Designing a minibinder against a YbaB/EbfC family protein

The target is a YbaB/EbfC family DNA-binding protein from Gordonia.

Target sequence: MSVMDEVQRTAERQLDMLEDVQRKLGTLTVQETGDDGRVTVDVDVSGAMIGLRLSAGAGNGRPAALADAIVRTAVRAATRVFTERAEIMSEFVAQFTELTGESLEPDSESVRPTFREPETEGES

Starting binder sequence: MSKEEIEAELIEGLLKMNAIIIKEAFNGEKSAKKLEELIEMFDEIEEFVSNPKIVRILRRRLDALIDFLAFLIEAEEEEEEEEEEEE

This is the structural model for those sequences.
């Protein structure tokens, strides 16, 4: 296998990874339920509520209780989607960096950015 | 060094720049300047590299990289808004 063939395969793998992560993030939604399943909330990758469904008896006929159940359910959904997107992004960054050969440099210099810190004390 | 080896080294440098830009954007660092440098680097490599299949792959990769960076910037702005509220 030639050097050019290897580089082309790496480029193709990077493209596939970029397309895959965009697909995963673009379709990421979280559904949560509350009020014993009578409240269902869907949120998108930004944490925005994109769906709300209520079944009979939601909030037990109390508007304030229903509003509270909706908010609590939406907060749980947003927390989950932020956690899941962070996991997707973190894993992608690690894999993408490793694929391009950046992983070979940590062993030779351990931590590149921290090896040569800018001097903030030299502002005199 | 052959032309093919020179082309491979240039493309490898482009691929490494992509990884650096993504890592910096994920860590909340500014990447707009490096993205401009990447685009200029791609334009230079595209003129030098003769294999059109490889150029097409690199161009598609650049487009996908830009789309991903736009997403990271949006997520980063959401985190900054939350930090400002803690004051």
């Amino acid at each position: 296998m030639s050097v050019m063939d290897e580089v082309q395969r790496t480029a193709e793998r990077q493209l596939d990874m970029l397309e895959d992560v965009q697909r995963k993030l673009g379709t990421l939604t979280v559904q949560e339920t509350g009020d014993d399943g009578r409240v269902t909330v869907d949120v998108d990758v930004s944490g925005a509520m994109i769906g709300l469904r209520l079944s009979a008896g939601a909030g037990n006929g109390r508007p304030a209780a229903l509003a509270d159940a909706i908010v609590r359910t939406a907060v749980r959904a947003a927390t989950r989607v932020f956690t899941e997107r962070a996991e997707i992004m973190s894993e992608f960054v690690a894999q993408f960096t490793e694929l391009t050969g950046e992983s070979l440099e940590p062993d030779s210099e351990s931590v590149r950015p921290t090896f040569r810190e800018p001097e903030t004390e030299g502002e005199s | 060094m052959s032309k093919e080896e020179i082309e491979a080294e240039l493309i490898e440098g482009l691929l490494k720049m992509n990884a650096i830009i993504i890592k910096e954007a994920f860590n909340g660092e500014k990447s707009a300047k490096k993205l401009e440098e990447l685009i200029e680097m791609f334009d230079e490599i595209e003129e030098f590299v003769s294999n059109p299949k490889i150029v097409r792959i690199l161009r598609r990769r650049l487009d996908a990289l830009i789309d991903f960076l736009a997403f990271l910037i949006e997520a980063e702005e959401e985190e900054e808004e939350e930090e400002e509220e803690e004051e």

All structures and binding outcomes described here are computed predictions, not experimental measurements.

The first variant has threonine in place of the binder's Ile57, and it is predicted to bind more weakly than the starting design, its parent. Ile57, on helix 3, rests against the target's Gln8, Ala11 and Glu12. With threonine, the binder cannot be placed reliably, which suggests that this parent depends on the larger nonpolar side chain.

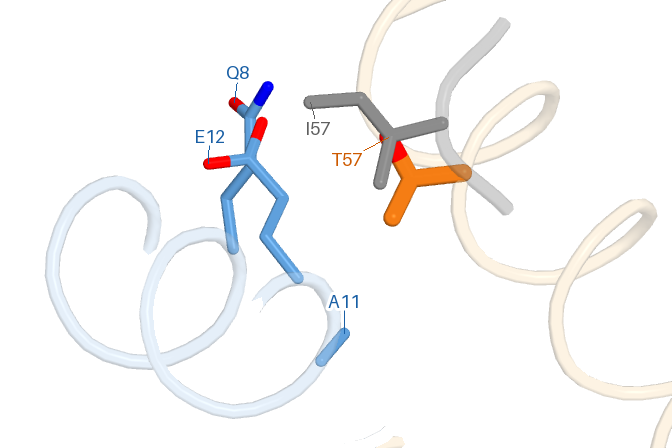
Threonine (orange) in place of the binder's Ile57 (gray), with target residues Gln8, Ala11 and Glu12 in blue. Here and below, any dashes link polar atoms that lie close in one sampled model; some don't hold up in repeat predictions, and the text doesn't count them.

Asparagine in place of Glu78, further along helix 3, leaves predicted binding essentially unchanged. The glutamate forms a salt bridge with the target's Arg85, whereas the shorter, neutral amide only grazes the target's Ser46. This ion pair apparently contributes little, and the parent is retained.

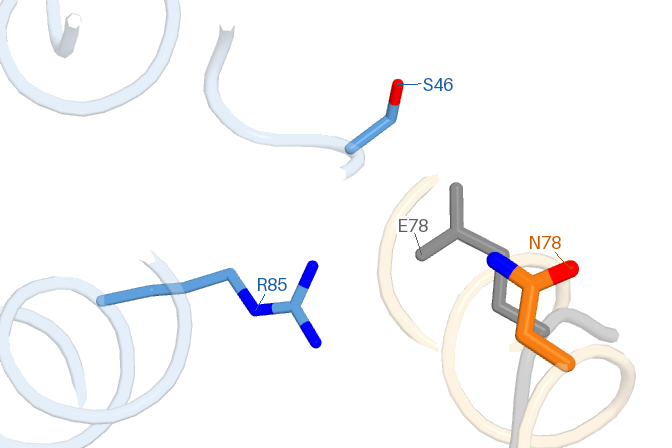
Asparagine in place of Glu78, with target residues Ser46 and Arg85.

On helix 1, leucine in place of Asn18 together with isoleucine in place of Ala19 is expected to reduce affinity. Both original residues touch the target's Phe96, and Ala19 also meets its Thr100. Larger hydrophobic groups might seem suited to an aromatic neighbour, yet no dependable complex emerges. Either mutation could be responsible.

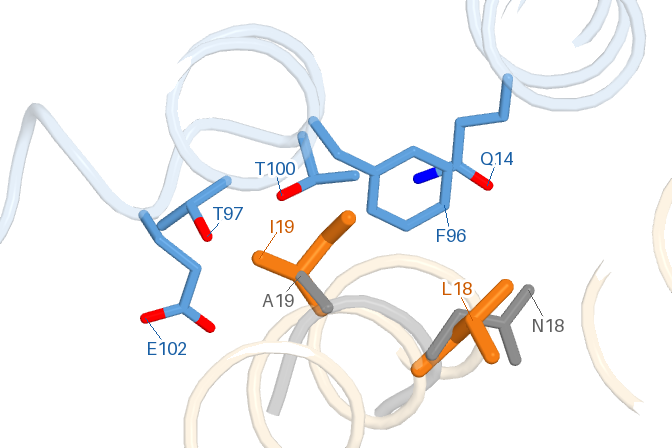
Leucine in place of Asn18 and isoleucine in place of Ala19, overlaid on the parent's pose near target residues Gln14, Phe96 and Thr100.

A variant with leucine in place of Glu4 and glutamate in place of Ala64 is inferior by the score. In the parent, Glu4 lies against the target's Met4 and Ala64 against its Leu18. The variant's position is uncertain. Pressing a charge against a leucine is a plausible cost, although the two mutations are not tested separately.

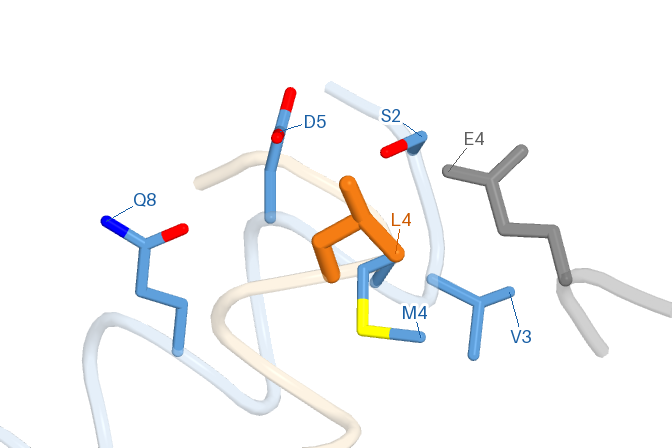
Leucine in place of Glu4, overlaid on the parent's pose near target residues Val3, Met4 and Gln8.

With threonine in place of Ile57 and serine in place of Asp67, predicted binding is weaker. Asp67 only brushes the target's Gln22, so it has little contact to lose. As with Thr57 alone, the complex is poorly defined, and the serine evidently provides no rescue.

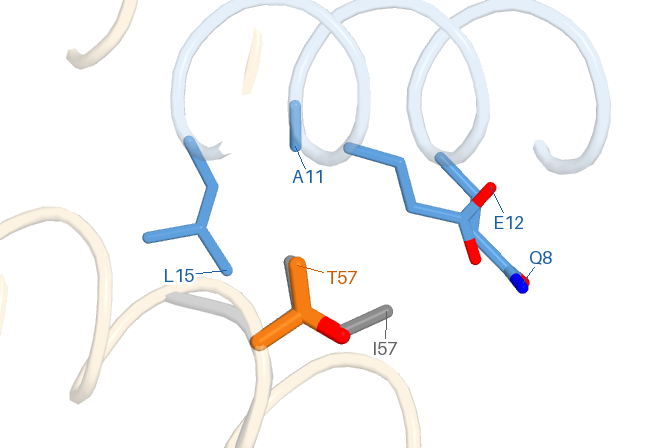
Threonine in place of Ile57, overlaid on the parent's pose near target residues Gln8, Ala11, Glu12 and Leu15.

Glutamine in place of Phe68 is expected to reduce affinity. The ring projects from helix 3 into a largely hydrophobic patch formed by the target's Leu18, Val21, Gln22, Leu25 and Phe92. A flexible polar amide probably covers this surface poorly, and the variant has no trustworthy docking position.

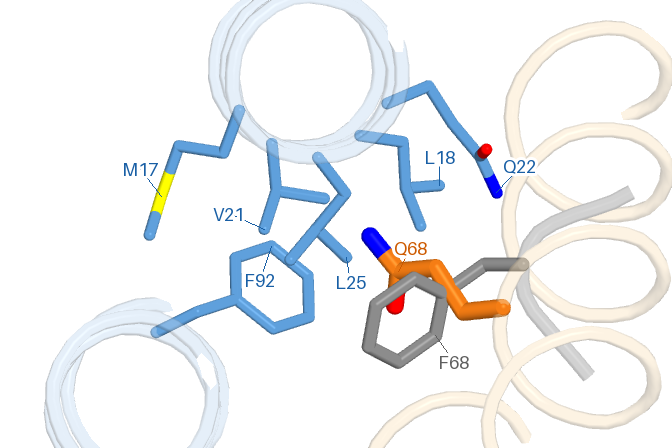
Glutamine in place of Phe68, overlaid on the parent's pose near target residues Leu18, Val21, Leu25 and Phe92.

Serine in place of Arg61, combined with histidine in place of Phe68, gives weaker predicted binding. Arg61 lies along the target's Ala11, Gln14 and Leu15 and hydrogen bonds to that glutamine. Serine lacks its reach, and histidine is smaller and more polar than phenylalanine. Either loss might explain why the binding mode becomes unclear.

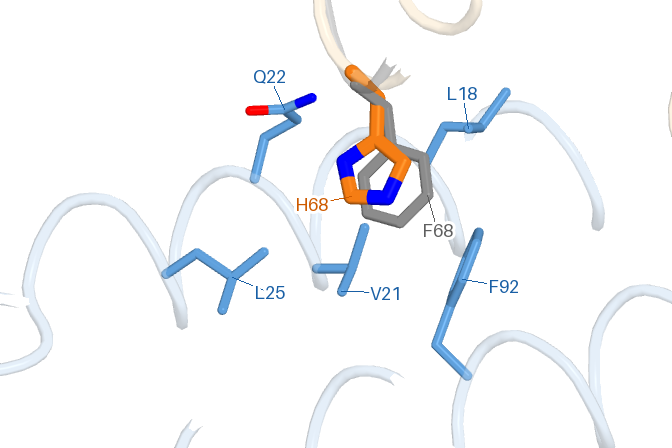
Histidine in place of Phe68, overlaid on the parent's pose near target residues Leu18, Val21, Leu25 and Phe92.

With glutamine in place of its own Leu15, on helix 1, the binder is predicted to bind much more tightly. The leucine touches the target's Thr10, Ala11 and Gln14. Glutamine stays against Thr10 and Gln14 and adds a hydrogen bond to the backbone of the target's Val7, so an amide seems better matched to this partly polar site. Elsewhere, binder Glu79 gains a salt bridge with target Arg85, while binder Ile54 leaves target Met4. This variant becomes the parent.

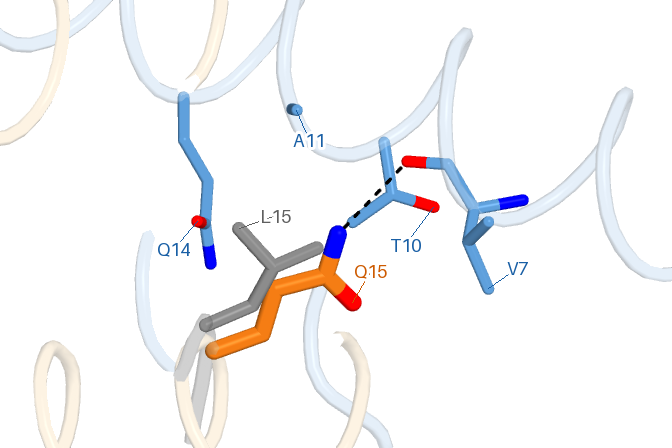
Glutamine in place of the binder's Leu15, with target residues Val7, Thr10, Ala11 and Gln14.

Histidines in place of both Glu29 and Arg61 make a variant far inferior by the score. Glu29 sits in a loop with no lasting target contact, whereas Arg61 supplies packing and a hydrogen bond to the target's Gln14. Losing the arginine is the likelier cause, but the new complex is too uncertain to confirm this.

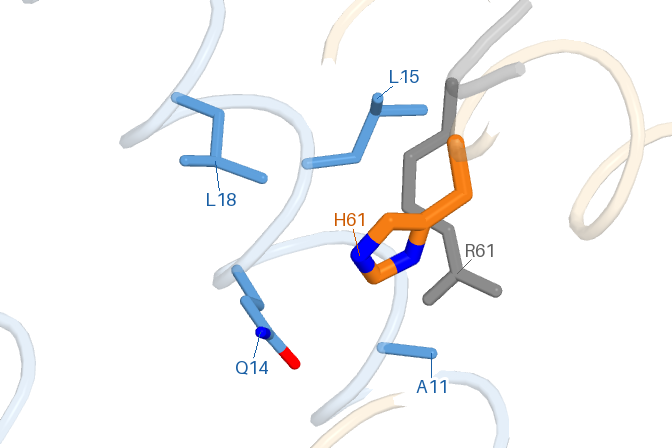
Histidine in place of Arg61, with target residues Ala11, Gln14, Leu15 and Leu18.

Glutamate in place of Lys34, on helix 2, is expected to reduce affinity sharply. The lysine has no persistent partner on the target, and the variant cannot be positioned with confidence. The contacts do not explain the cost of this charge reversal.

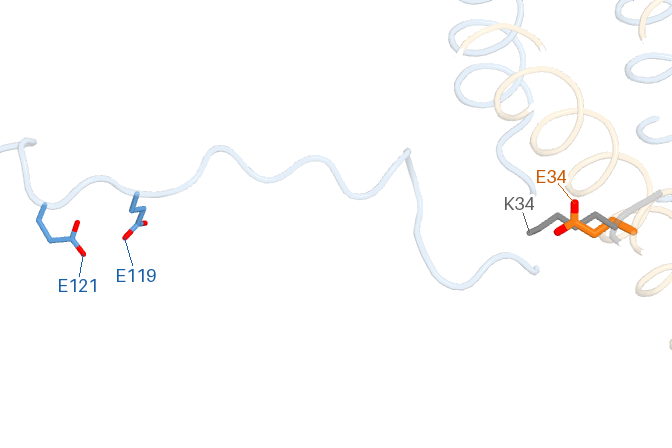
Glutamate in place of Lys34, with target residues Glu119 and Glu121.

Threonine in place of Ile57, now in the parent carrying Gln15, makes little difference to predicted binding. The binder shifts, and threonine hydrogen bonds to the target's Gln8 while still touching its Ala11 and Glu12. The mutation is not kept, but it illustrates how a change that is costly in one background can be tolerated in another, perhaps because the rest of the interface is more secure.

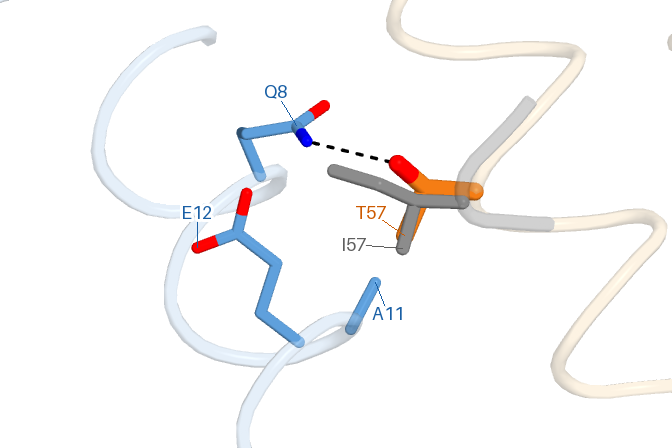
Threonine in place of Ile57, with target residues Gln8, Ala11 and Glu12.

Predicted binding is much weaker with tyrosine in place of Ala19. Alanine fits against the target's Phe96 and Thr100, while tyrosine meets its Thr97 instead. Helix 3 gains some packing, but the binder's Glu4 and Ala8 lose the target's Met4 and Val3, and binder Gln15 loses its hydrogen bond to target Val7. The bulky ring may be levering helix 1 out of position.

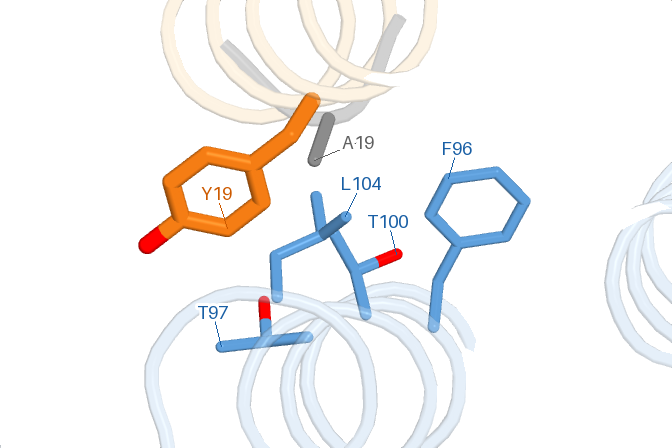
Tyrosine in place of Ala19, with target residues Phe96, Thr97, Thr100 and Leu104.

Leucine in place of Ile54 is expected to enhance affinity. Both isomers rest on the target's Gln8, but the binder resettles, bringing its Ala8 against target Met4 and its Phe71 against target Arg85 and Met89. The benefit may come from this adjustment, or from leucine's greater helix propensity in helix 3. Leu54 is carried forward.

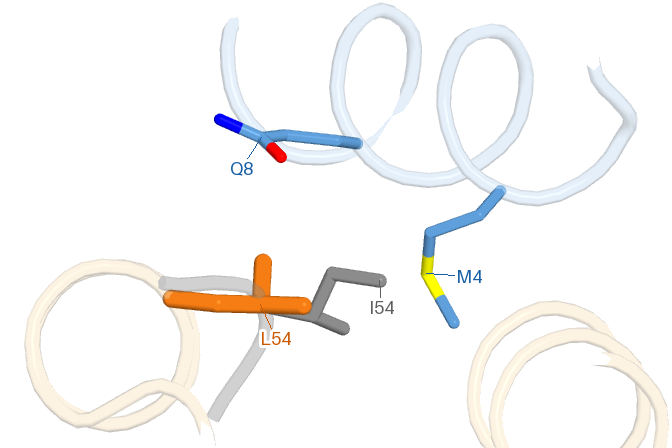
Leucine in place of Ile54, with target residues Met4 and Gln8.

A variant with lysine in place of Glu12 and valine in place of Ala75 is superior by the score. The original residues scarcely reach the target's Val7 and Arg85, respectively. Lysine now lies against Val7, presumably through its long hydrocarbon stem, and the larger valine meets the target's Ser46. Other contacts rearrange: binder Leu65 gains target Leu18, for example, and binder Phe71 trades target Arg85 for Gly26. Both mutations enter the parent, though neither can be credited alone.

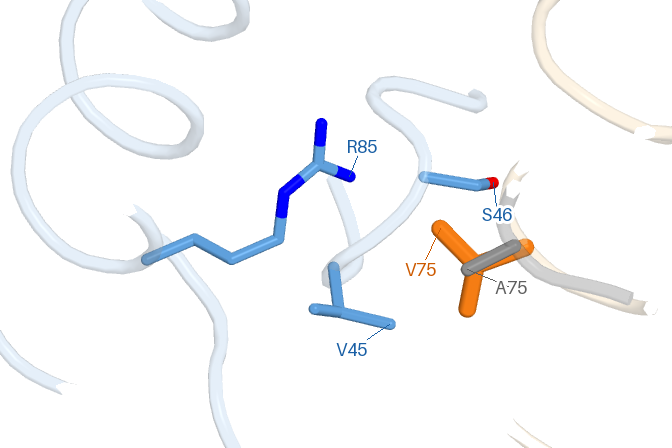
Valine in place of Ala75, with the previous binder overlaid on the new pose near target residues Val45, Ser46 and Arg85.

Tryptophan in place of Met41, with alanine in place of Glu82, weakens predicted binding. Unlike the methionine, tryptophan reaches from helix 2 to the target's Pro113, but alanine cannot keep the glutamate's hydrogen bond to the backbone of target Ala48. The binder also moves, altering the contacts of helix 1. Added packing evidently does not guarantee a net gain.

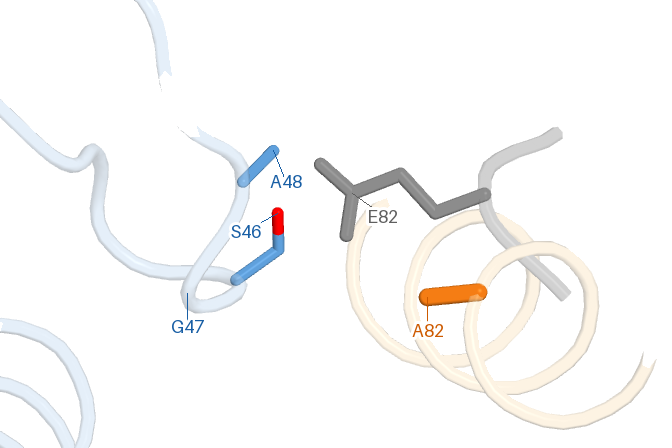
Alanine in place of Glu82, with target residues Ser46, Gly47 and Ala48.

Putting leucine back in place of Gln15 is expected to reduce affinity greatly. Leucine keeps the target's Thr10 and Gln14 as neighbours and adds its Ala11 and Leu104. However, the binder shifts, and the hydrogen bonds linking its residues 15 and 18 to target Gln14 disappear. Glutamine is thus preferred in two backgrounds, probably because it supports polar pairing along this target helix.

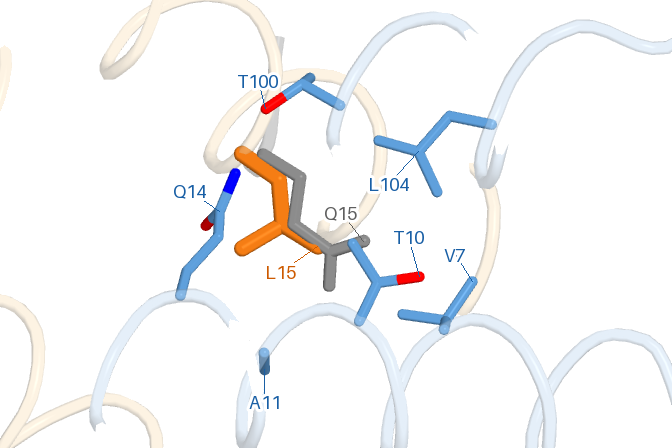
Leucine in place of Gln15, with target residues Thr10, Ala11, Gln14 and Leu104.

With aspartate in place of Glu82, the binder is predicted to bind more weakly. The charge is conserved, but the hydrogen bond to the backbone of target Ala48 is lost, as is the contact between binder Phe71 and target Gly26. Aspartate is one methylene shorter, so reach appears to matter, consistent with the variant carrying alanine here.

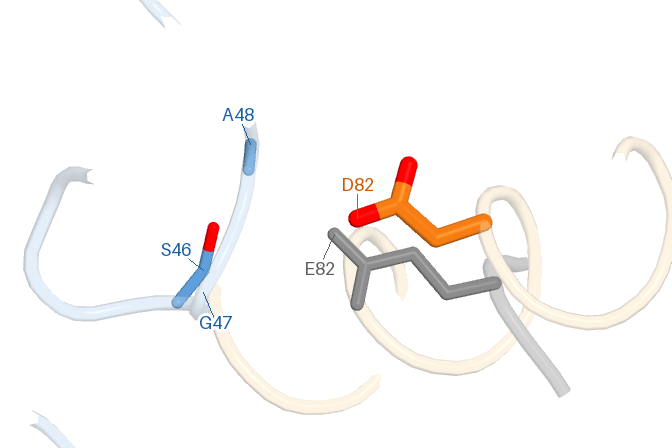
Aspartate in place of Glu82, with target residues Ser46, Gly47 and Ala48.

Isoleucine in place of Glu7 and asparagine in place of Arg60 together give a design far inferior by the score. Glu7 touches the target's Met4, while Arg60 lies on the target's Leu15 and forms a salt bridge with its Glu19. A short, neutral asparagine cannot supply that bridge, but without a reliable model of the complex the cause remains open.

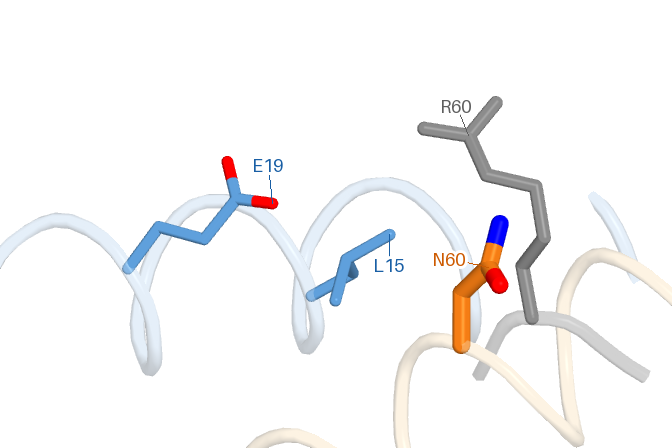
Asparagine in place of Arg60, with target residues Leu15 and Glu19.

Methionine in place of Ile20 makes predicted binding much weaker. Isoleucine only skims the target's Glu102, and methionine finds no regular partner, so direct contacts explain little. The binder moves, and helix 1 loses packing on the target's Val3 and Met4 and a hydrogen bond to its Gln14. Ile20 may help position this helix indirectly.

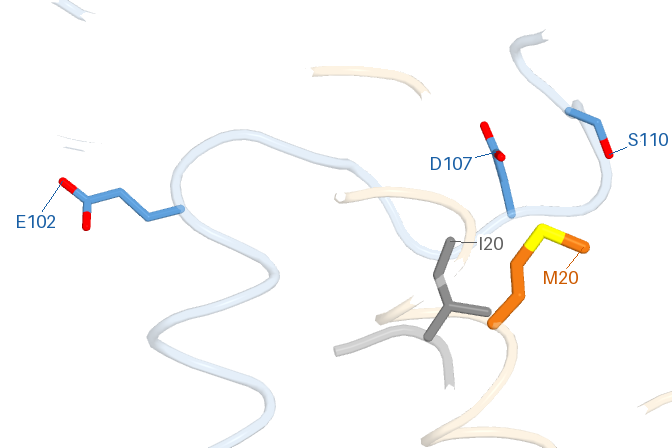
Methionine in place of Ile20, with target residues Glu102, Asp107 and Ser110.

The best design overall carries Lys12, Gln15, Leu54 and Val75. Its interface is modelled with confidence, and it is predicted to bind much more tightly than the starting design.

Final binder sequence: MSKEEIEAELIKGLQKMNAIIIKEAFNGEKSAKKLEELIEMFDEIEEFVSNPKLVRILRRRLDALIDFLAFLIEVEEEEEEEEEEEE

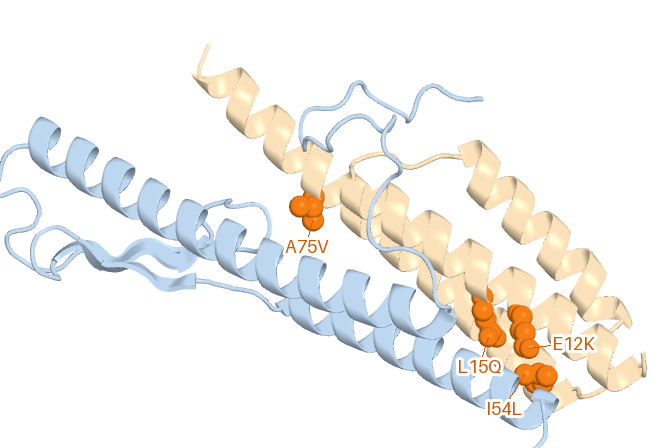
The final complex, with the target in pale blue, the binder in pale orange and side chains that differ from the start as orange spheres.

Against this target, the predictions favor a hydrophobic face built from binder helices 1 and 3. Phe68, supported by Ala64, Leu65, Phe71 and Leu72, covers the target's Leu18, Val21, Leu25 and Met89, while the binder's Ile22 and Phe26 meet the target helix running from Met89 to Phe96. Leucine is preferred to isoleucine at binder position 54, and Lys12 and Val75 are favored as a pair.

Around that face, the predictions favor polar side chains that reach their partners: binder Gln15, Asn18 and Arg61 around target Gln14, binder Arg60 opposite target Glu19, and binder Glu82 at the backbone of target Ala48. In the binder, they disfavor leucine at 15, a bulky ring at 19, a polar replacement for Phe68 and a shorter side chain at 82. They also favor keeping Ile20 and Lys34, where the mutations tried are costly even though these residues make little or no contact with the target.